# A minibinder against the 2-oxoglutarate synthase subunit KorC

The target was the 2-oxoglutarate synthase subunit KorC from the Asgard group.

Target sequence: MSRYEIRFGGFGGQGIVTMAVVLGEAISLVEKKECVQTQSYGPEARGGATKSELVIDDVEVDYPKVQEPDVFVAMSRAAYLEYIDGLKDDGILIIDEDLVEVEGDLPDGIKIYKIPATRIADVEVGVKQATNVVMLGALTAITGIVSAKGLRQQIFERWPRFKETNLKALELGLKAGKEAVPFSA

Starting binder: MTEEELEIIFMRAAGAEIDRLREEYLAIAAATGDTPEAMAELHEANERAMERAEEEFEVEWQRRLRQ

Structure prediction before any mutation:
């Protein structure tokens, strides 16, 4: 594969940095690809927007900053507004539909997936803290960037004591991503 | 009580602490402005809340298994 760029955007407390770390570990350690993870914090007066990013390649990553993401996962309105403008014109936008609405004019080449990640975590899993794992599952099903098995392995390494809950969240997220029908802006 | 049900109890407790930390952070940021350092500290505090919840879950789960 060539250079691939993923951005996660959200608010502190949603596990945005940890999502990118866990996914990056699965890509690096299980899929054996080169992967660099970074994070950045935006202006805080508007809800504490945070981004965490991955650069993935088959070769050594010489420039570690995301330039034009192939995928943007938006989990808060503040992060959507702050970080949407960098998304590649034919990129993938994945939103938590319970927290984010598509706003503004977007290139019509962008594929948009709405995932009810907070609702799945809160209602079906029983805990909102699993929203990040639900969304990682959806991302994996949509993009195929890592195997579901590889992702599960690294989720269990990161949270070794919440395996039953996180397995359920991951499986529901994979299903939601598989069933999601994209639309164009 | 299943292991999953006990996990959910401890994860919800961590979530409540994380929500309180977020509210405190937003109140401070509204009053004094915000910095990347303060947001990084919030991230670390949230990670510690989850780690504590995992440790406390393990203690309680092992106690139940011994009964």

All structures and binding effects described here were predicted by computer, not measured.

## The helix at target E164 and T165

The first step was E7Y+M39L. In binder helix 1, E7 lay against target F162 and hydrogen-bonded to the E164 and T165 backbone and the T165 side chain. In helix 2, M39 touched target Y41, E44 and G48. Owing to these swaps, the modelled complex weakened greatly. The binder shifted, Y7 lost the hydrogen bonds, and L39 reached only target G48. Either loss could have mattered.

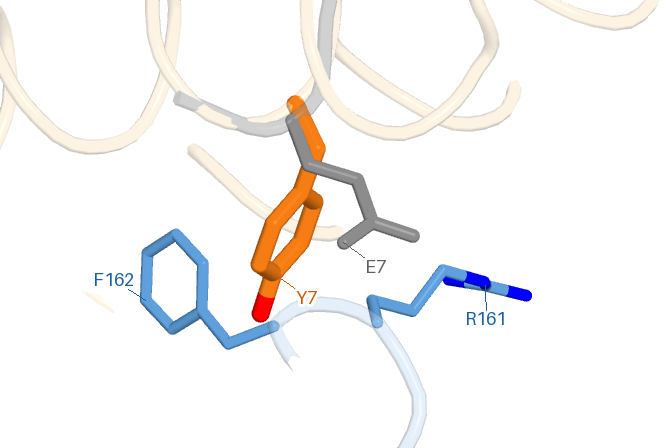
E7Y near target R161 and F162, with the old binder overlaid on the new pose; old side chains are gray, new ones orange and target residues blue. The close-ups each come from a single predicted structure, whose polar contacts are dashed; the text goes by what most predictions agree on, which may be fewer bonds.

E7S+R12E changed E7 again, along with R12, which touched target V127 and hydrogen-bonded to the G126 backbone. This variant was predicted to bind far less tightly than the parent sequence, meaning the best design so far. S7 kept only a bond to target T165, and E12 merely grazed its loop. Both were probably too short to replace the original contacts.

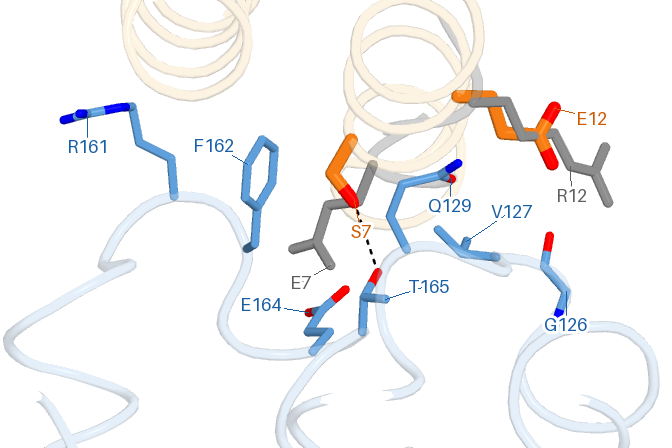
E7S+R12E with target G126, V127, F162, E164 and T165.

## The glycine loop and target W159 to F162

R22K+E54M altered R22, which rested on target F11, and E54, which lay along target W159, R161 and F162 and bonded to the R161 backbone. Incorporating them sharply reduced predicted affinity. No reliable pose emerged to show which swap was responsible.

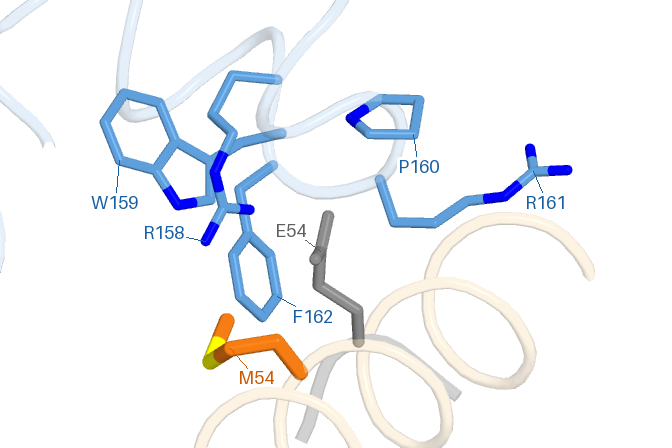
E54M overlaid on the earlier pose, beside target R158 to F162.

L42N replaced a helix 2 leucine that only brushed target G12. It made the binder a stronger predicted partner and entered the parent sequence. N42 had no stable target contact, although binder D34 gained target R46 and binder M39 gained target A45. A small repositioning may have helped, but the contacts gave no clear explanation.

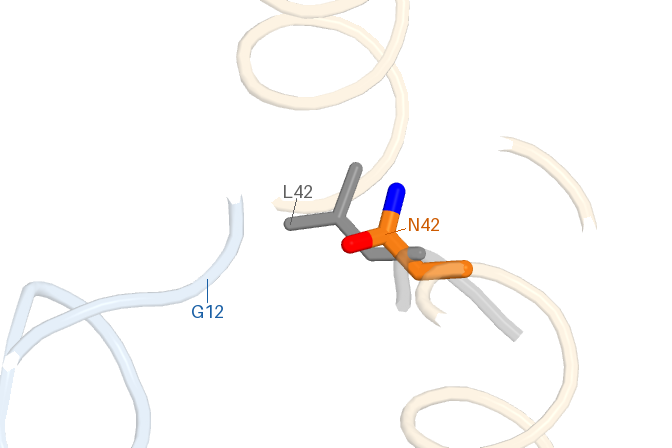
L42N near target G12.

E4Q+E54K changed E54 together with E4, which touched target E164 and formed a salt bridge with K168. Carrying both, the binder was predicted to bind worse than the parent sequence. Q4 gave up that bridge, K54 put a positive charge beside target R161, and binder E47 lost its bonds to target T18 and R158. Repulsion plausibly contributed.

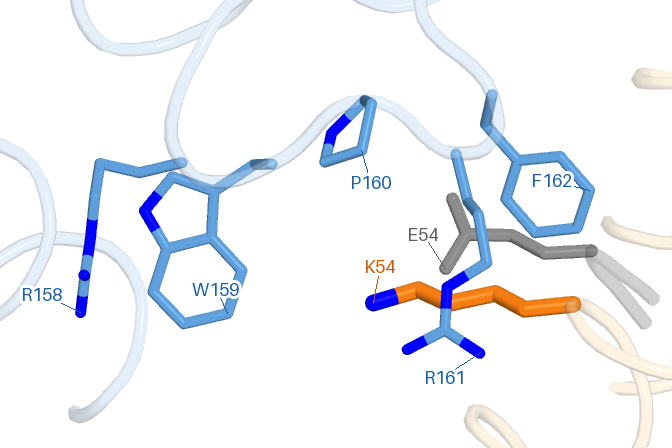
E54K beside target R158 to F162.

E4M+E54M replaced the same glutamates, at target K168 and R161, with methionines. With these swaps the modelled complex strengthened, and both were kept. M4 lay against target V125, E164, T165 and K168, while M54 spanned W159, P160, R161 and F162. Broader nonpolar contact apparently outweighed the lost polar bonds, though neither swap could be credited alone. The result also cast suspicion on R22K in the earlier pairing.

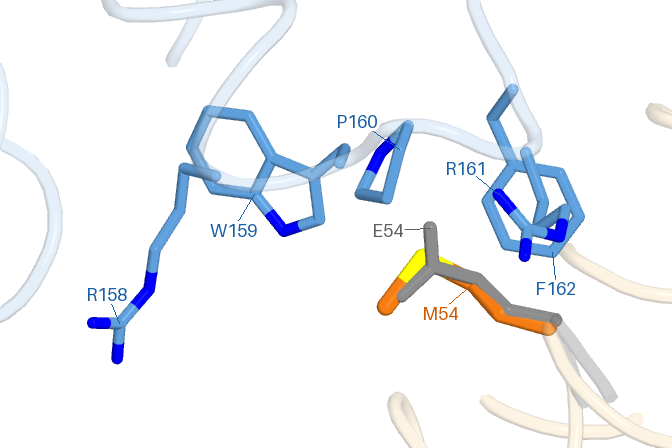
E54M against target R158 to F162.

E37R+N42L changed two helix 2 residues that lacked stable target contacts, restoring the original leucine at 42. The variant was predicted to bind more tightly and became the parent sequence. L42 now touched target G13 and binder T35 gained target E44, while R37 made no lasting contact. Since removing the leucine had helped earlier, the gain may have come from R37 or the changed background; the contacts did not settle it.

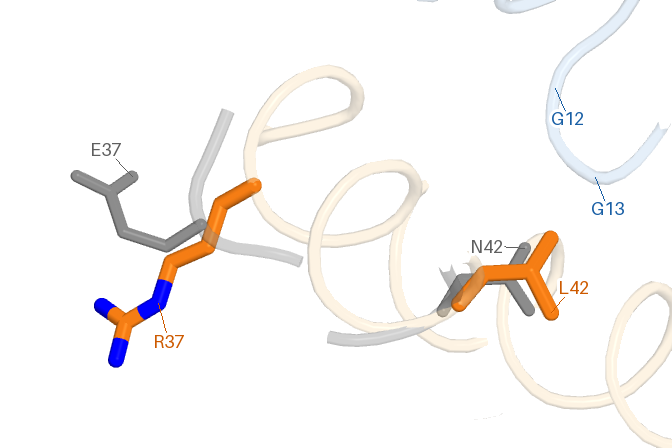
E37R+N42L with target G12 and G13.

## Nonpolar and polar contacts along both helices

M11S+T35H replaced M11, nestled among target V127, F162 and T165, and T35, which touched target P43 and bonded to the E44 backbone. Incorporating them cut predicted affinity severely. There was no dependable pose, but serine may have left a hydrophobic gap, or histidine may have crowded the loop.

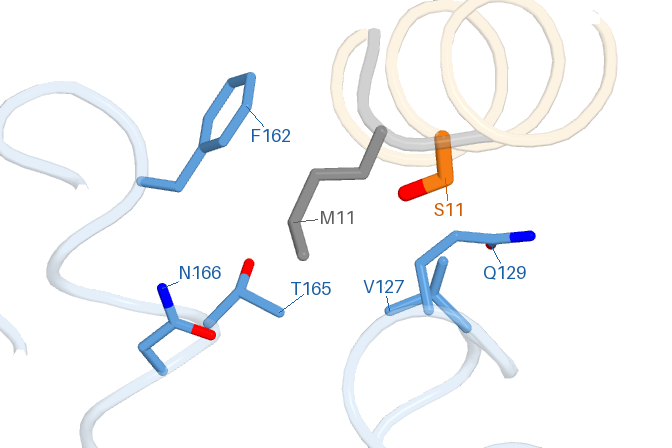
M11S overlaid on the earlier pose, among target V127, F162 and T165.

E7I+E47Q changed E7, by now also bonded to the target K163 backbone, and E47, which hydrogen-bonded to target T18 and paired with R158. The pair rendered the binder a far weaker predicted partner, with no convincing placement. Isoleucine cannot make side-chain hydrogen bonds and glutamine cannot form a salt bridge, so either could have been costly.

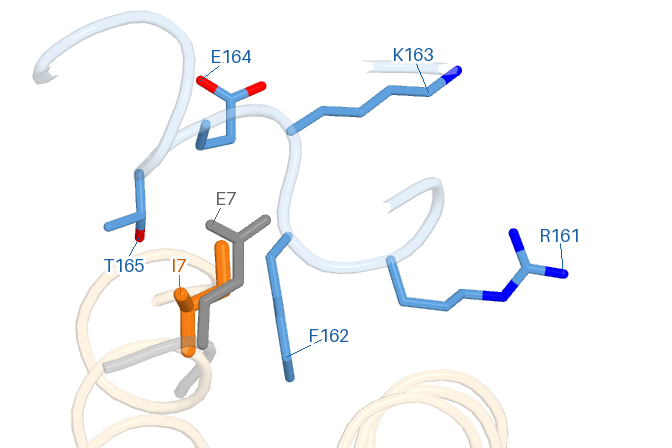
E7I overlaid on the earlier pose, beside target R161 to T165.

E7Y+M39F put aromatic rings in place of the hydrogen-bonding E7 and of M39, which now touched target G12, Y41 and G48. Carrying them, the binder was predicted to bind much worse. Its pose was uncertain, though both rings may have fitted poorly where flexible chains had sat.

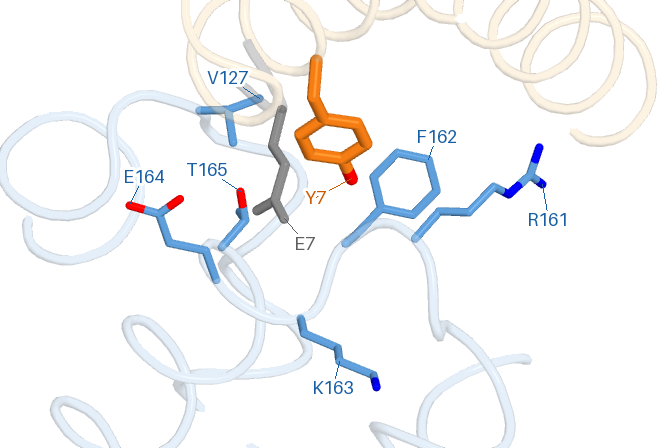
E7Y near target V127 and R161 to T165.

## Around target R161 and F162

E58D shortened a helix 2 residue that formed a salt bridge with target R161. With this swap the modelled complex held about as before, and E58 was retained. D58 kept the bridge, presumably because the flexible arginine could reach either acid.

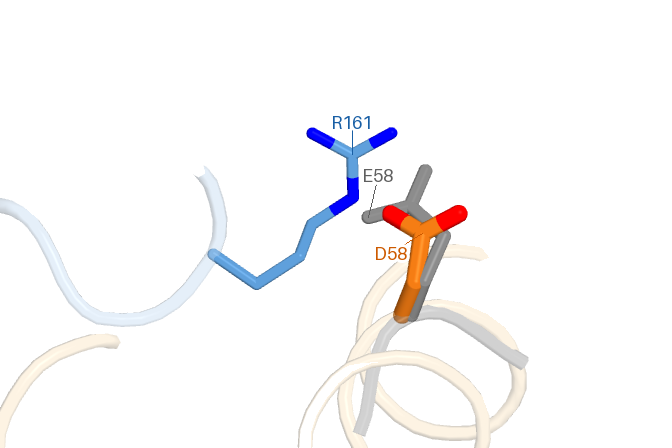
E58D beside target R161.

F10D replaced a helix 1 phenylalanine resting on target F162. The variant was predicted to bind far less tightly and had no trustworthy pose. Exchanging an aromatic contact for a charge was probably expensive beside that hydrophobic ring.

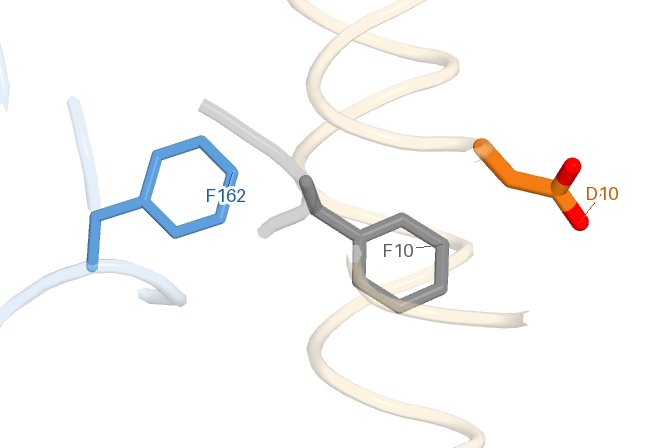
F10D overlaid on the earlier pose, beside target F162.

E7R reversed the charge of the residue bonded to the target K163 to T165 backbone. Incorporating it greatly reduced predicted affinity. R7 gained a salt bridge with target E164 but lost the original hydrogen bonds. Those residues begin a helix, where exposed backbone NH groups favor an acceptor, and arginine offers only donors.

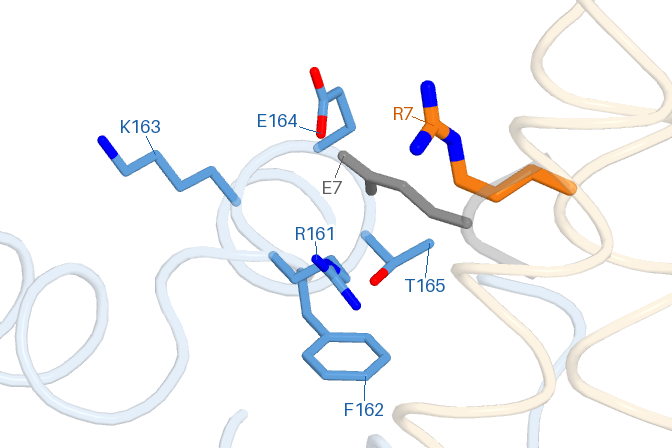
E7R beside target R161 to T165.

R22I+M54N changed R22, which touched target F11 and bonded to the G12 backbone, and M54, spread over target W159 to F162. The swaps made the binder a much poorer predicted partner. I22 only touched target G12, and N54 lost target W159 and P160. Shorter reach at either site could explain it.

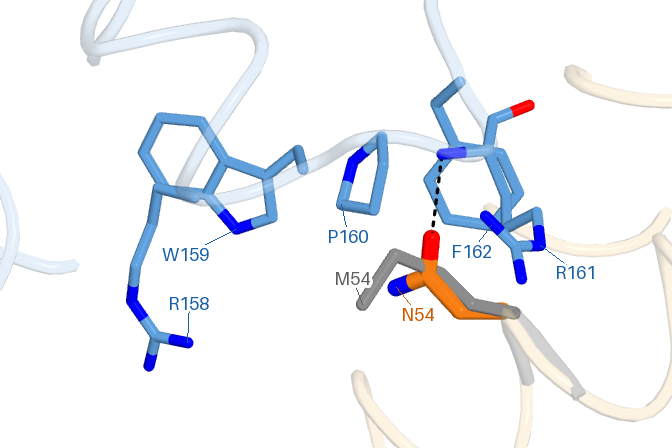
M54N beside target R158 to F162.

## The polar sites at target T165 and R158

E7Q removed the charge from the glutamate capping the target helix at K163 to T165. Carrying it, the binder was predicted to bind much like the parent sequence, which kept E7. Q7 still touched target F162 and hydrogen-bonded to E164 and T165, including the T165 backbone. An acceptor at the right length apparently mattered more than charge.

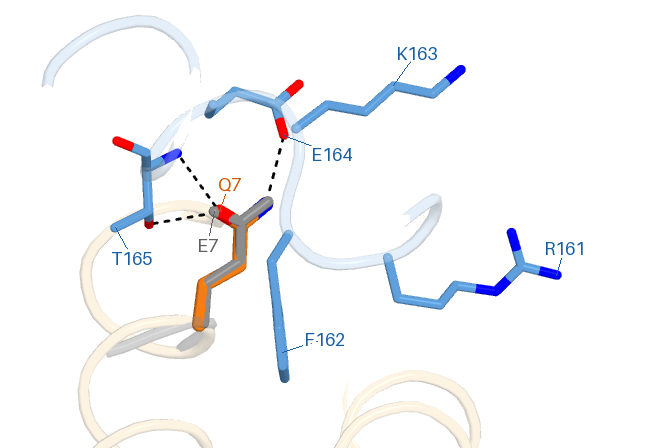
E7Q beside target R161 to T165.

E47R reversed the charge of the residue bonded to target T18 and R158. Owing to this swap, the modelled complex weakened drastically and had no credible pose. Repulsion from target R158, in place of a salt bridge, was the likely cause.

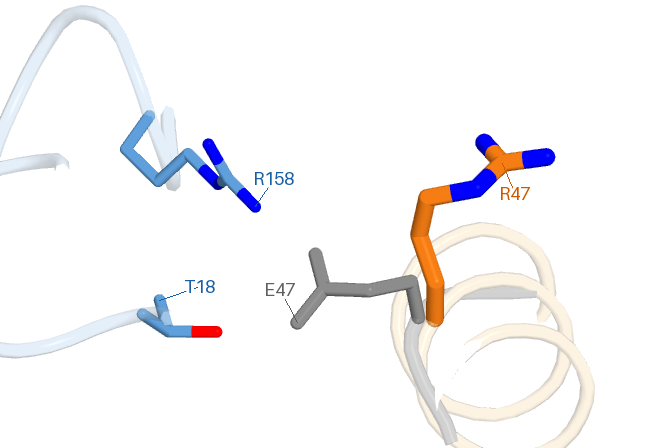
E47R overlaid on the earlier pose, near target T18 and R158.

E7Y alone replaced the glutamate bonded to target K163 to T165. This variant was predicted to bind far less tightly, with no well-defined pose. Tyrosine probably could not reproduce the helix cap, which may also account for both earlier E7Y pairs.

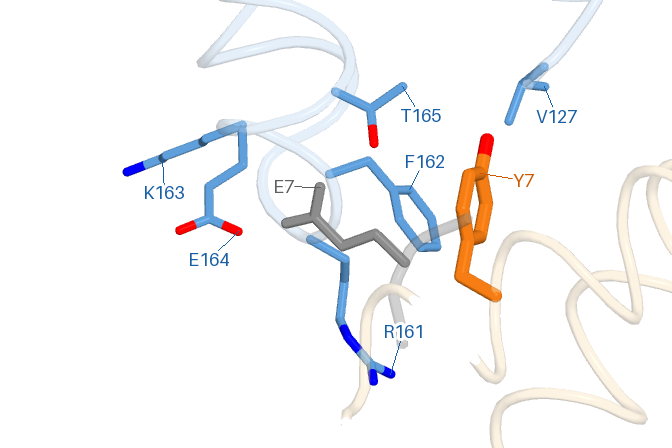
E7Y with target V127 and R161 to T165.

## What the target wanted

The best design carried E4M+E37R+E54M, with L42 restored. It was predicted to bind far better than the starting binder, with a confidently modelled interface.

Final binder: MTEMELEIIFMRAAGAEIDRLREEYLAIAAATGDTPRAMAELHEANERAMERAMEEFEVEWQRRLRQ

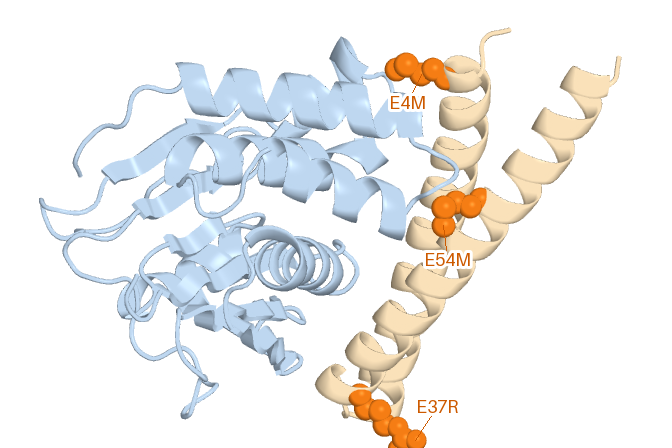
The final complex, with the target pale blue, the binder pale orange and side chains that differ from the start as orange spheres.

The predictions favored a glutamate-length acceptor at binder position 7, either E or Q, capping the target helix at K163 to T165. They also favored nonpolar side chains around target F162: F10 most clearly, with M11 and M54 supported only by paired swaps. M4, against that same target helix, helped in combination with M54.

Acids suited the target's arginines, with E47 facing R158 and either E or D at 58 facing R161. Binder R12, R22, T35 and M39 looked worth keeping, though none was changed alone, and the contributions of positions 37 and 42 remained unclear.

The predictions argued against tyrosine or arginine at 7, aspartate at 10 and arginine at 47. Paired swaps also cautioned against serine or isoleucine at 7, and lysine or asparagine at 54.